The starting design is a nanobody against a RES domain-containing protein from Sphingomonadales. Every structure and outcome here is computed, so each verdict on binding is a prediction rather than a measurement.

Target: MDVWPDNWPIVRAFTAISTQWRTAPIGMGAYRYLGLDYTAAKAGLEMAGITVTAEQWKGVRVMERAATIELNGGEG

Starting nanobody: QVQLQESGGGLVQPGGSLRLSCAASGDFSKILLVGWYRQAPGHQRELVAVKVLRTFTSYTESVKGRFTISRDNARKMVYLQMNSLKPEDTAVYYCNAQRMPPKGLPPSEYNYWGQGTQVTVSS

Numbering runs sequentially along each chain, without an antibody scheme. The nanobody's CDR2 lies across the target's helices: Leu53 meets target Ala66, Ala67 and Glu70, Arg54 forms a salt bridge with Glu70, and Phe56 rests against target Trp4, Met63 and Ala66. CDR1 touches target Thr15 and Leu71, while CDR3 reaches target Phe14, Thr19 to Trp21, and Asp37. This design is the first parent sequence, and any mutant that improves on the parent replaces it.

## Mutant 1: L32I, F56I

The L32I/F56I mutant is predicted to perform worse than the parent sequence. No reliable pose emerges. Binder Leu32 originally touches target Leu71, and Phe56 covers a hydrophobic patch around target Met63. Isoleucine, branched close to the backbone, may fit either site poorly.

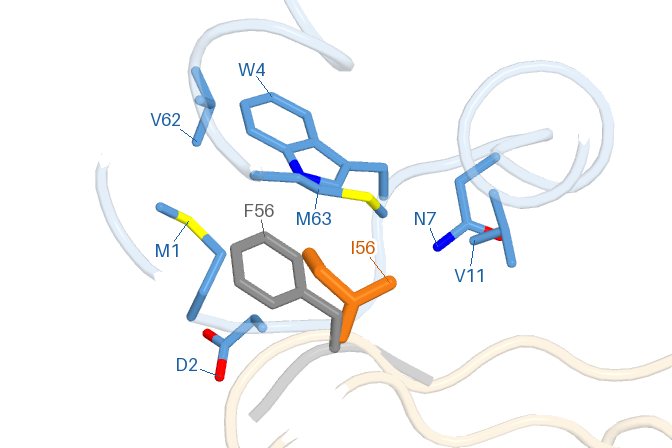
F56I overlaid on the parent's pose near target Trp4 and Met63, with the old side chain gray, the new one orange and target residues blue. Throughout, dashed lines are the polar contacts of just the one model drawn; some don't hold up in repeat predictions, and the text doesn't count them.

## Mutant 2: L33M, F56L

With L33M and F56L in place, the binder is expected to underperform the parent sequence. Its placement is again uncertain. Binder Leu33 normally contacts target Thr15. Both mutants that remove the ring at 56 fare worse, suggesting that it matters, although each carries another mutation.

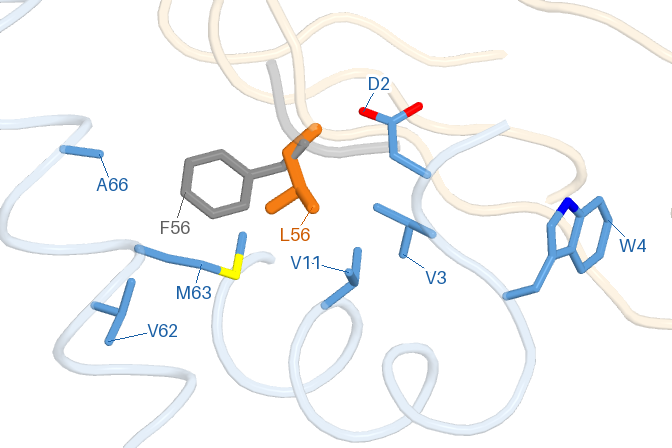
F56L near target Trp4, Met63 and Ala66.

## Mutant 3: L33I, F56Y

Once L33I and F56Y are introduced, predicted binding increases, and this becomes the parent sequence. Binder Ile33 keeps target Thr15 and adds Phe14. Tyr56 preserves the aromatic ring, holding target Met63 and Ala66 while trading Trp4 for Val62. Better hydrophobic packing at either position could outweigh the loss of binder Arg54's salt bridge.

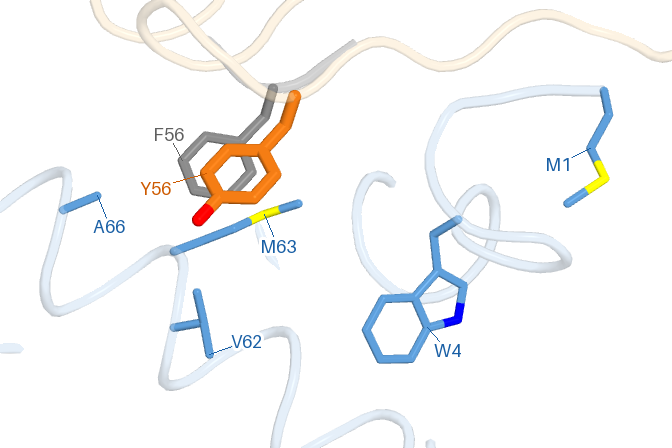
F56Y among target Trp4, Val62, Met63 and Ala66.

## Mutant 4: K30I, S58M, K103L

The K30I/S58M/K103L mutant has weaker predicted binding than the parent sequence. It finds no dependable pose. In the parent, both lysines only graze the target, whereas Ser58 hydrogen-bonds to target Asn7 and touches Trp8. Methionine cannot replace that hydroxyl, but the three mutations cannot be disentangled.

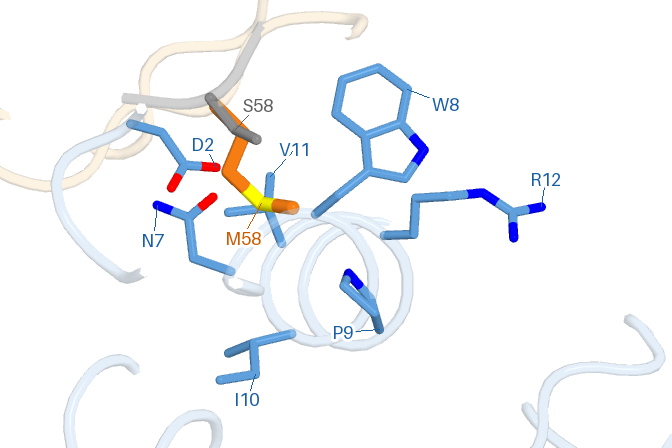
S58M overlaid on the parent's pose near target Asn7 and Trp8.

## Mutant 5: L53K, S58P

The L53K/S58P mutant is predicted to perform far worse than the parent sequence. The model cannot place it with confidence. Lysine brings a charge to where binder Leu53 covers target Ala66 and Ala67, and nearby Glu70 may not compensate. Proline removes Ser58's hydroxyl and could also distort the binder's backbone.

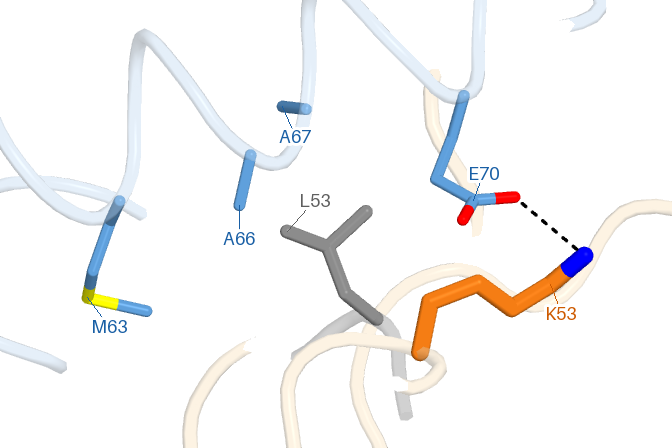
L53K beside target Ala66, Ala67 and Glu70.

## Mutant 6: S58Y, P101A

With S58Y and P101A in place, the binder is expected to outbind the parent sequence, so both are kept. Binder Tyr58 gives up the hydrogen bond to target Asn7 but stays against Trp8, a natural partner for a ring. Ala101 exchanges proline's contact with target Thr19 for a backbone hydrogen bond to Ser18, perhaps because alanine has the amide hydrogen that proline lacks. Binder Arg54 regains its salt bridge, and Pro102 reaches target Thr23.

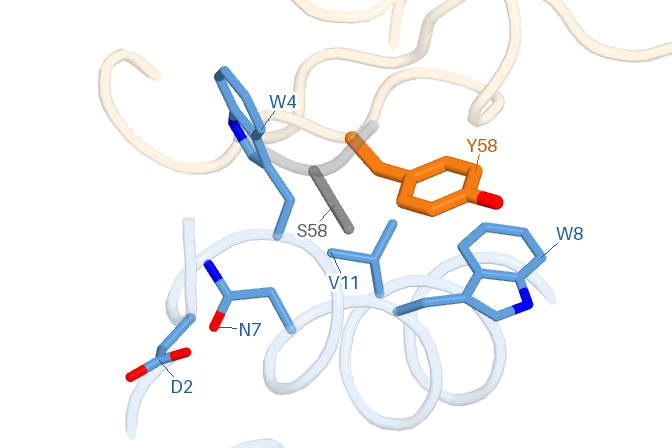
S58Y beside target Asn7, Trp8 and Val11.

## Mutant 7: L53G, Y56I

Once L53G and Y56I are introduced, predicted binding drops far below that of the parent sequence. No convincing pose remains. Glycine removes the side chain covering target Ala66, Ala67 and Glu70, and isoleucine replaces the ring on target Met63. Together they probably strip away much of CDR2's hydrophobic surface.

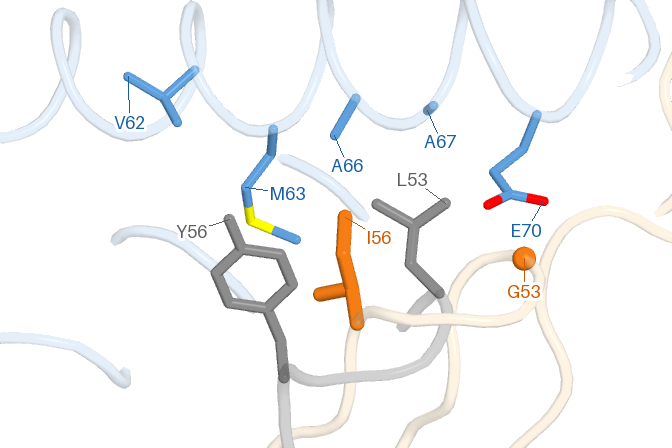
Y56I and L53G facing target Met63, Ala66, Ala67 and Glu70.

## Mutant 8: T55Q, Y110R

The T55Q/Y110R mutant has stronger predicted binding than the parent sequence and takes its place. Binder Thr55 has no lasting contact, and Gln55 merely brushes target Asp2 and Ala66. Arg110 keeps tyrosine's contact with target Thr19 and adds a hydrogen bond to its backbone, which suits a long, flexible donor. That is a plausible source of the gain, though it is not isolated and CDR3 loses contacts with target Phe14 and Ser18.

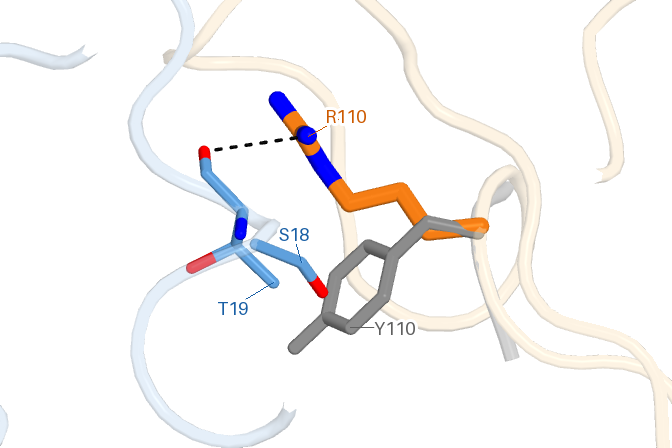
Y110R beside target Ser18 and Thr19.

## Mutant 9: V52I, Y58N, K103V

The V52I/Y58N/K103V mutant is predicted to perform far worse than the parent sequence. Binder Ile52 keeps target Phe14 but loses Met63, while Asn58 touches target Trp8 and Val11 with a smaller side chain than tyrosine. In this parent, Lys103 lies along target Gln20 and Trp21, bonds to Trp21's backbone and forms a salt bridge with Asp37. Val103 retains only the Gln20 contact, probably loosening CDR3.

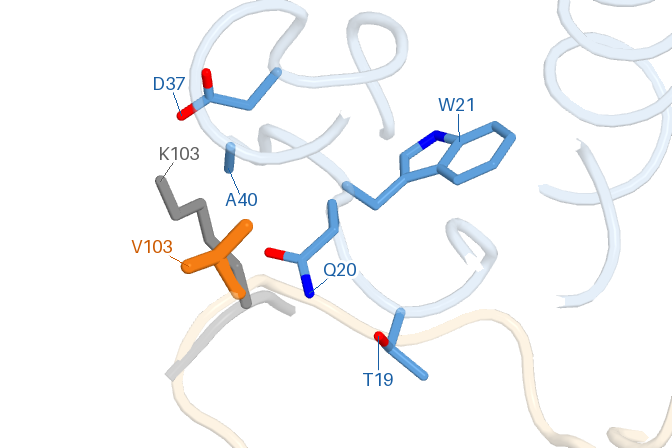
K103V near target Gln20, Trp21 and Asp37.

## Mutant 10: Y58N, K103V, P107E

With Y58N, K103V and P107E in place, the binder is expected to fall far short of the parent sequence. Binder position 107 stays clear of the target as either residue. Asn58 gains a hydrogen bond to target Asn7, but Val103 again loses target Trp21 and Asp37.

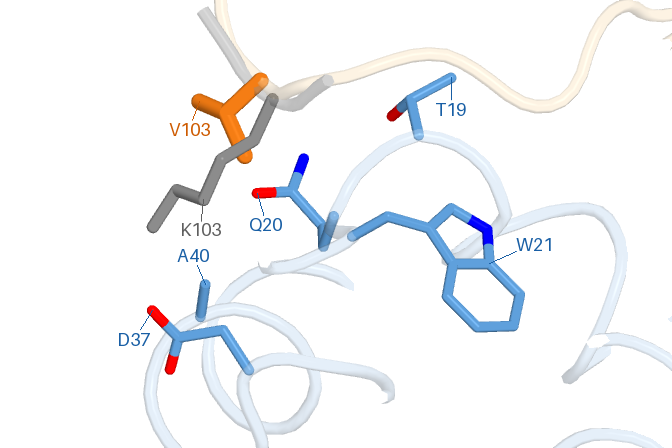
K103V with target Thr19, Gln20, Trp21 and Asp37.

## Mutant 11: Y58N, K103V

With only Y58N and K103V, predicted binding again decreases sharply relative to the parent sequence. The contacts at both positions repeat those of the previous mutant. This pair therefore suffices for the drop without V52I or P107E, perhaps through the smaller surface against target Trp8, the looser CDR3, or both.

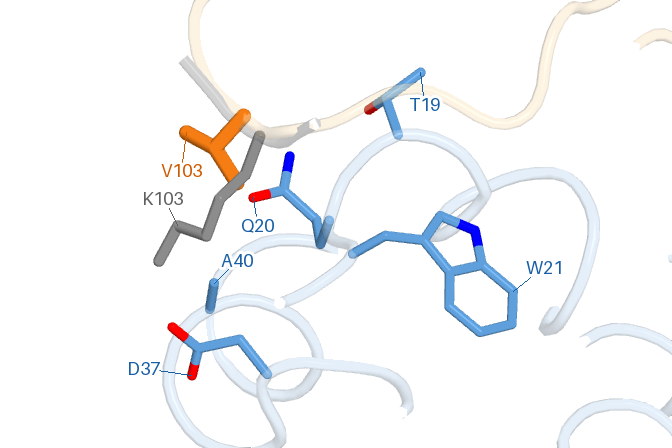
K103V facing target Gln20, Trp21 and Asp37.

## Mutant 12: L32D, Y58N, K103V

The L32D/Y58N/K103V mutant has stronger predicted binding than the parent sequence, and all three mutations carry forward. Binder Leu32 sits against target Ala67 and Leu71, whereas Asp32 only skims Leu71, and the pose shifts. Asn58 now hydrogen-bonds to target Asp6 and touches Trp8 and Val11. Val103 contacts target Gln20 and Asp37 and holds the backbone bond to Trp21. Binder Arg54 bonds to the backbone of target Glu70.

L32D alone separates this from the previous mutant, so it accounts for the reversal in this background. Releasing a hydrophobic CDR1 contact may let the other loops settle better.

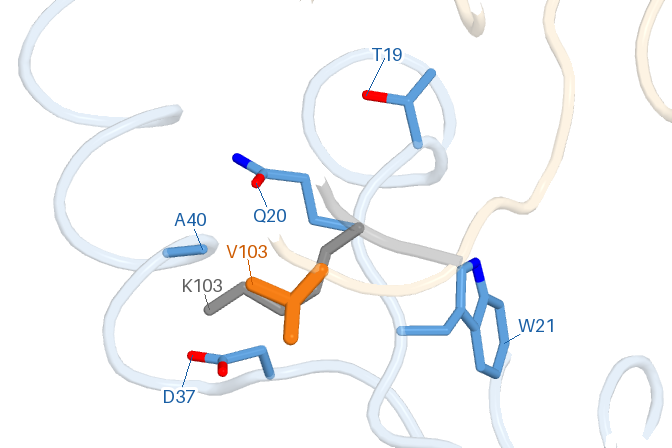
K103V alongside target Gln20, Trp21 and Asp37.

## Mutant 13: I33S, R110Q

The I33S/R110Q mutant is predicted to perform worse than the parent sequence. Binder Ser33 loses isoleucine's light contact with target Phe14, Thr15 and Ser18. Gln110 still hydrogen-bonds to target Thr19, and swaps arginine's packing against Gln20 for a hydrogen bond. Lost nonpolar contact may be the cost, but these small changes give no clear explanation.

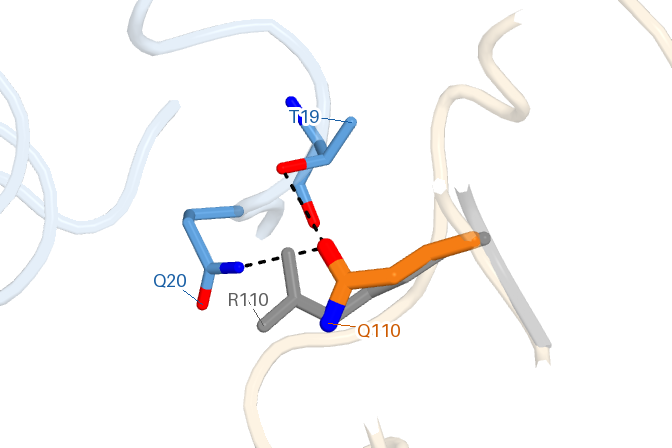
R110Q beside target Thr19 and Gln20.

## Mutant 14: L53Y, P102R

With L53Y and P102R in place, the binder is expected to underperform the parent sequence by a wide margin. No trustworthy pose is found. Tyrosine may be too bulky for Leu53's seat on target Ala67, Glu70 and Leu71. Arginine replaces a compact, rigid proline that rests on target Thr23 and Tyr31.

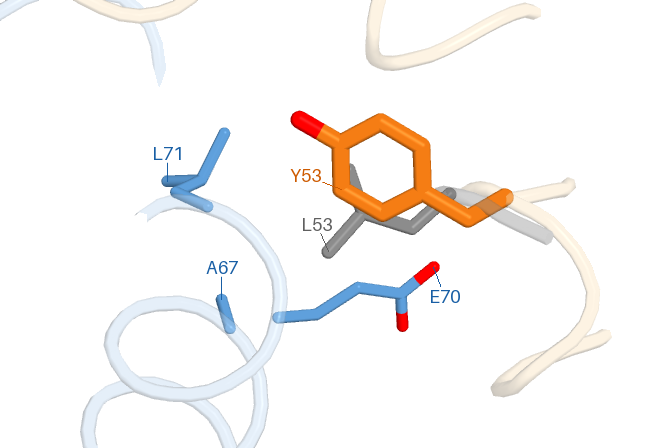
L53Y overlaid on the parent's pose near target Ala67, Glu70 and Leu71.

## Mutant 15: N58R, Y59S

Once N58R and Y59S are introduced, predicted binding stays about level, and the parent sequence is retained. Binder Arg58 still contacts target Trp8 and Val11, while position 59 only brushes Trp8 either way. Target Asp6 loses both its hydrogen bond from position 58 and its salt bridge with binder Lys64, suggesting that these are dispensable here.

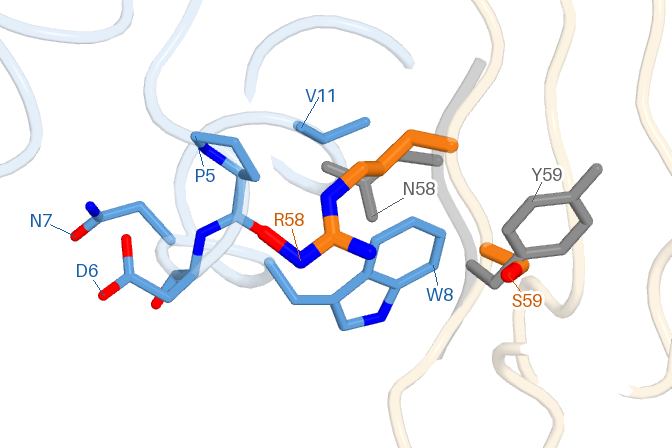
N58R and Y59S near target Asp6, Trp8 and Val11.

## Mutant 16: M100Y, V103I

The M100Y/V103I mutant has far weaker predicted binding than the parent sequence. Binder Tyr100 keeps methionine's contacts with target Phe14, Trp21 and Leu71 and adds Ser18 and Ala67, but loses the hydrogen bond to target Tyr33. Ile103 adds packing against target Trp21, while binder Thr60 loses its bond to target Trp8. The extra contacts do not explain the drop, though a rigid ring may fit less comfortably than flexible methionine.

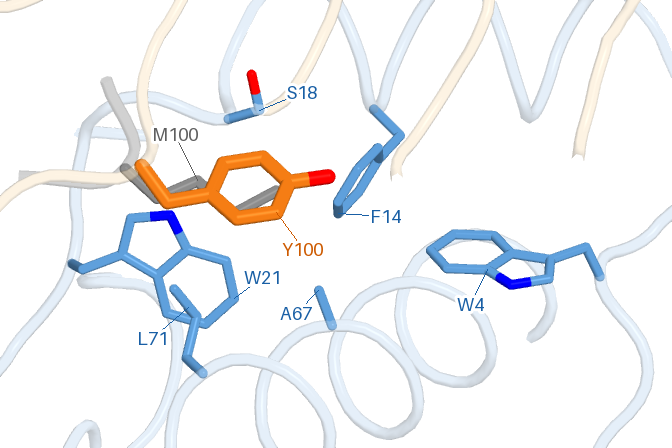
M100Y among target Phe14, Trp21, Ala67 and Leu71.

## The final design and what the target wants

The best design is mutant 12, carrying L32D, L33I, T55Q, F56Y, S58N, P101A, K103V and Y110R. It is predicted to bind far better than the start, with a confidently modelled interface.

Final nanobody: QVQLQESGGGLVQPGGSLRLSCAASGDFSKIDIVGWYRQAPGHQRELVAVKVLRQYTNYTESVKGRFTISRDNARKMVYLQMNSLKPEDTAVYYCNAQRMAPVGLPPSERNYWGQGTQVTVSS

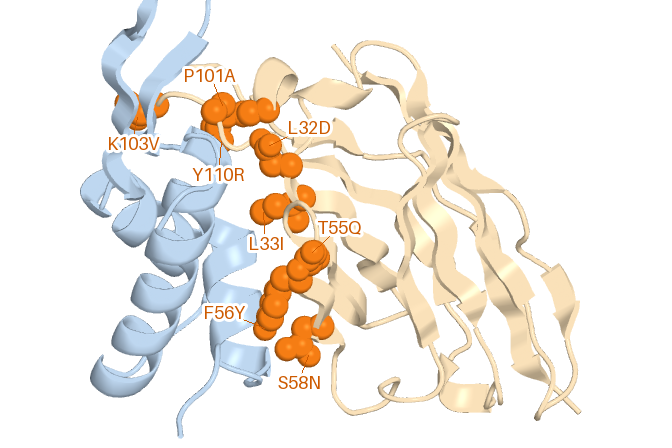
The final complex, with the target pale blue, the binder pale orange and side chains that differ from the start as orange spheres.

On the target's helices, the predictions favor leucine at binder position 53, against Ala67, Glu70 and Leu71, and an aromatic ring at 56, against Trp4, Val11 and Met63. Binder position 58 accepts several side chains that reach target Trp8, depending on the background, with framework Leu47 and Thr60 alongside.

In CDR3, they favor methionine at 100 among target Phe14, Trp21 and Leu71, proline at 102 on target Thr23 and Tyr31, and backbone hydrogen bonds from Ala101 and Val103 to target Trp21. Arginine at 110 supplies a long donor for target Thr19.

The predictions argue against lysine, glycine or tyrosine at binder position 53, aliphatic replacements at 56, serine at 33 and a ring at 100, although all were tested alongside other mutations. Above all, avoid taking Asn58 and Val103 without Asp32, since the pair is favored only with that change and its shifted pose.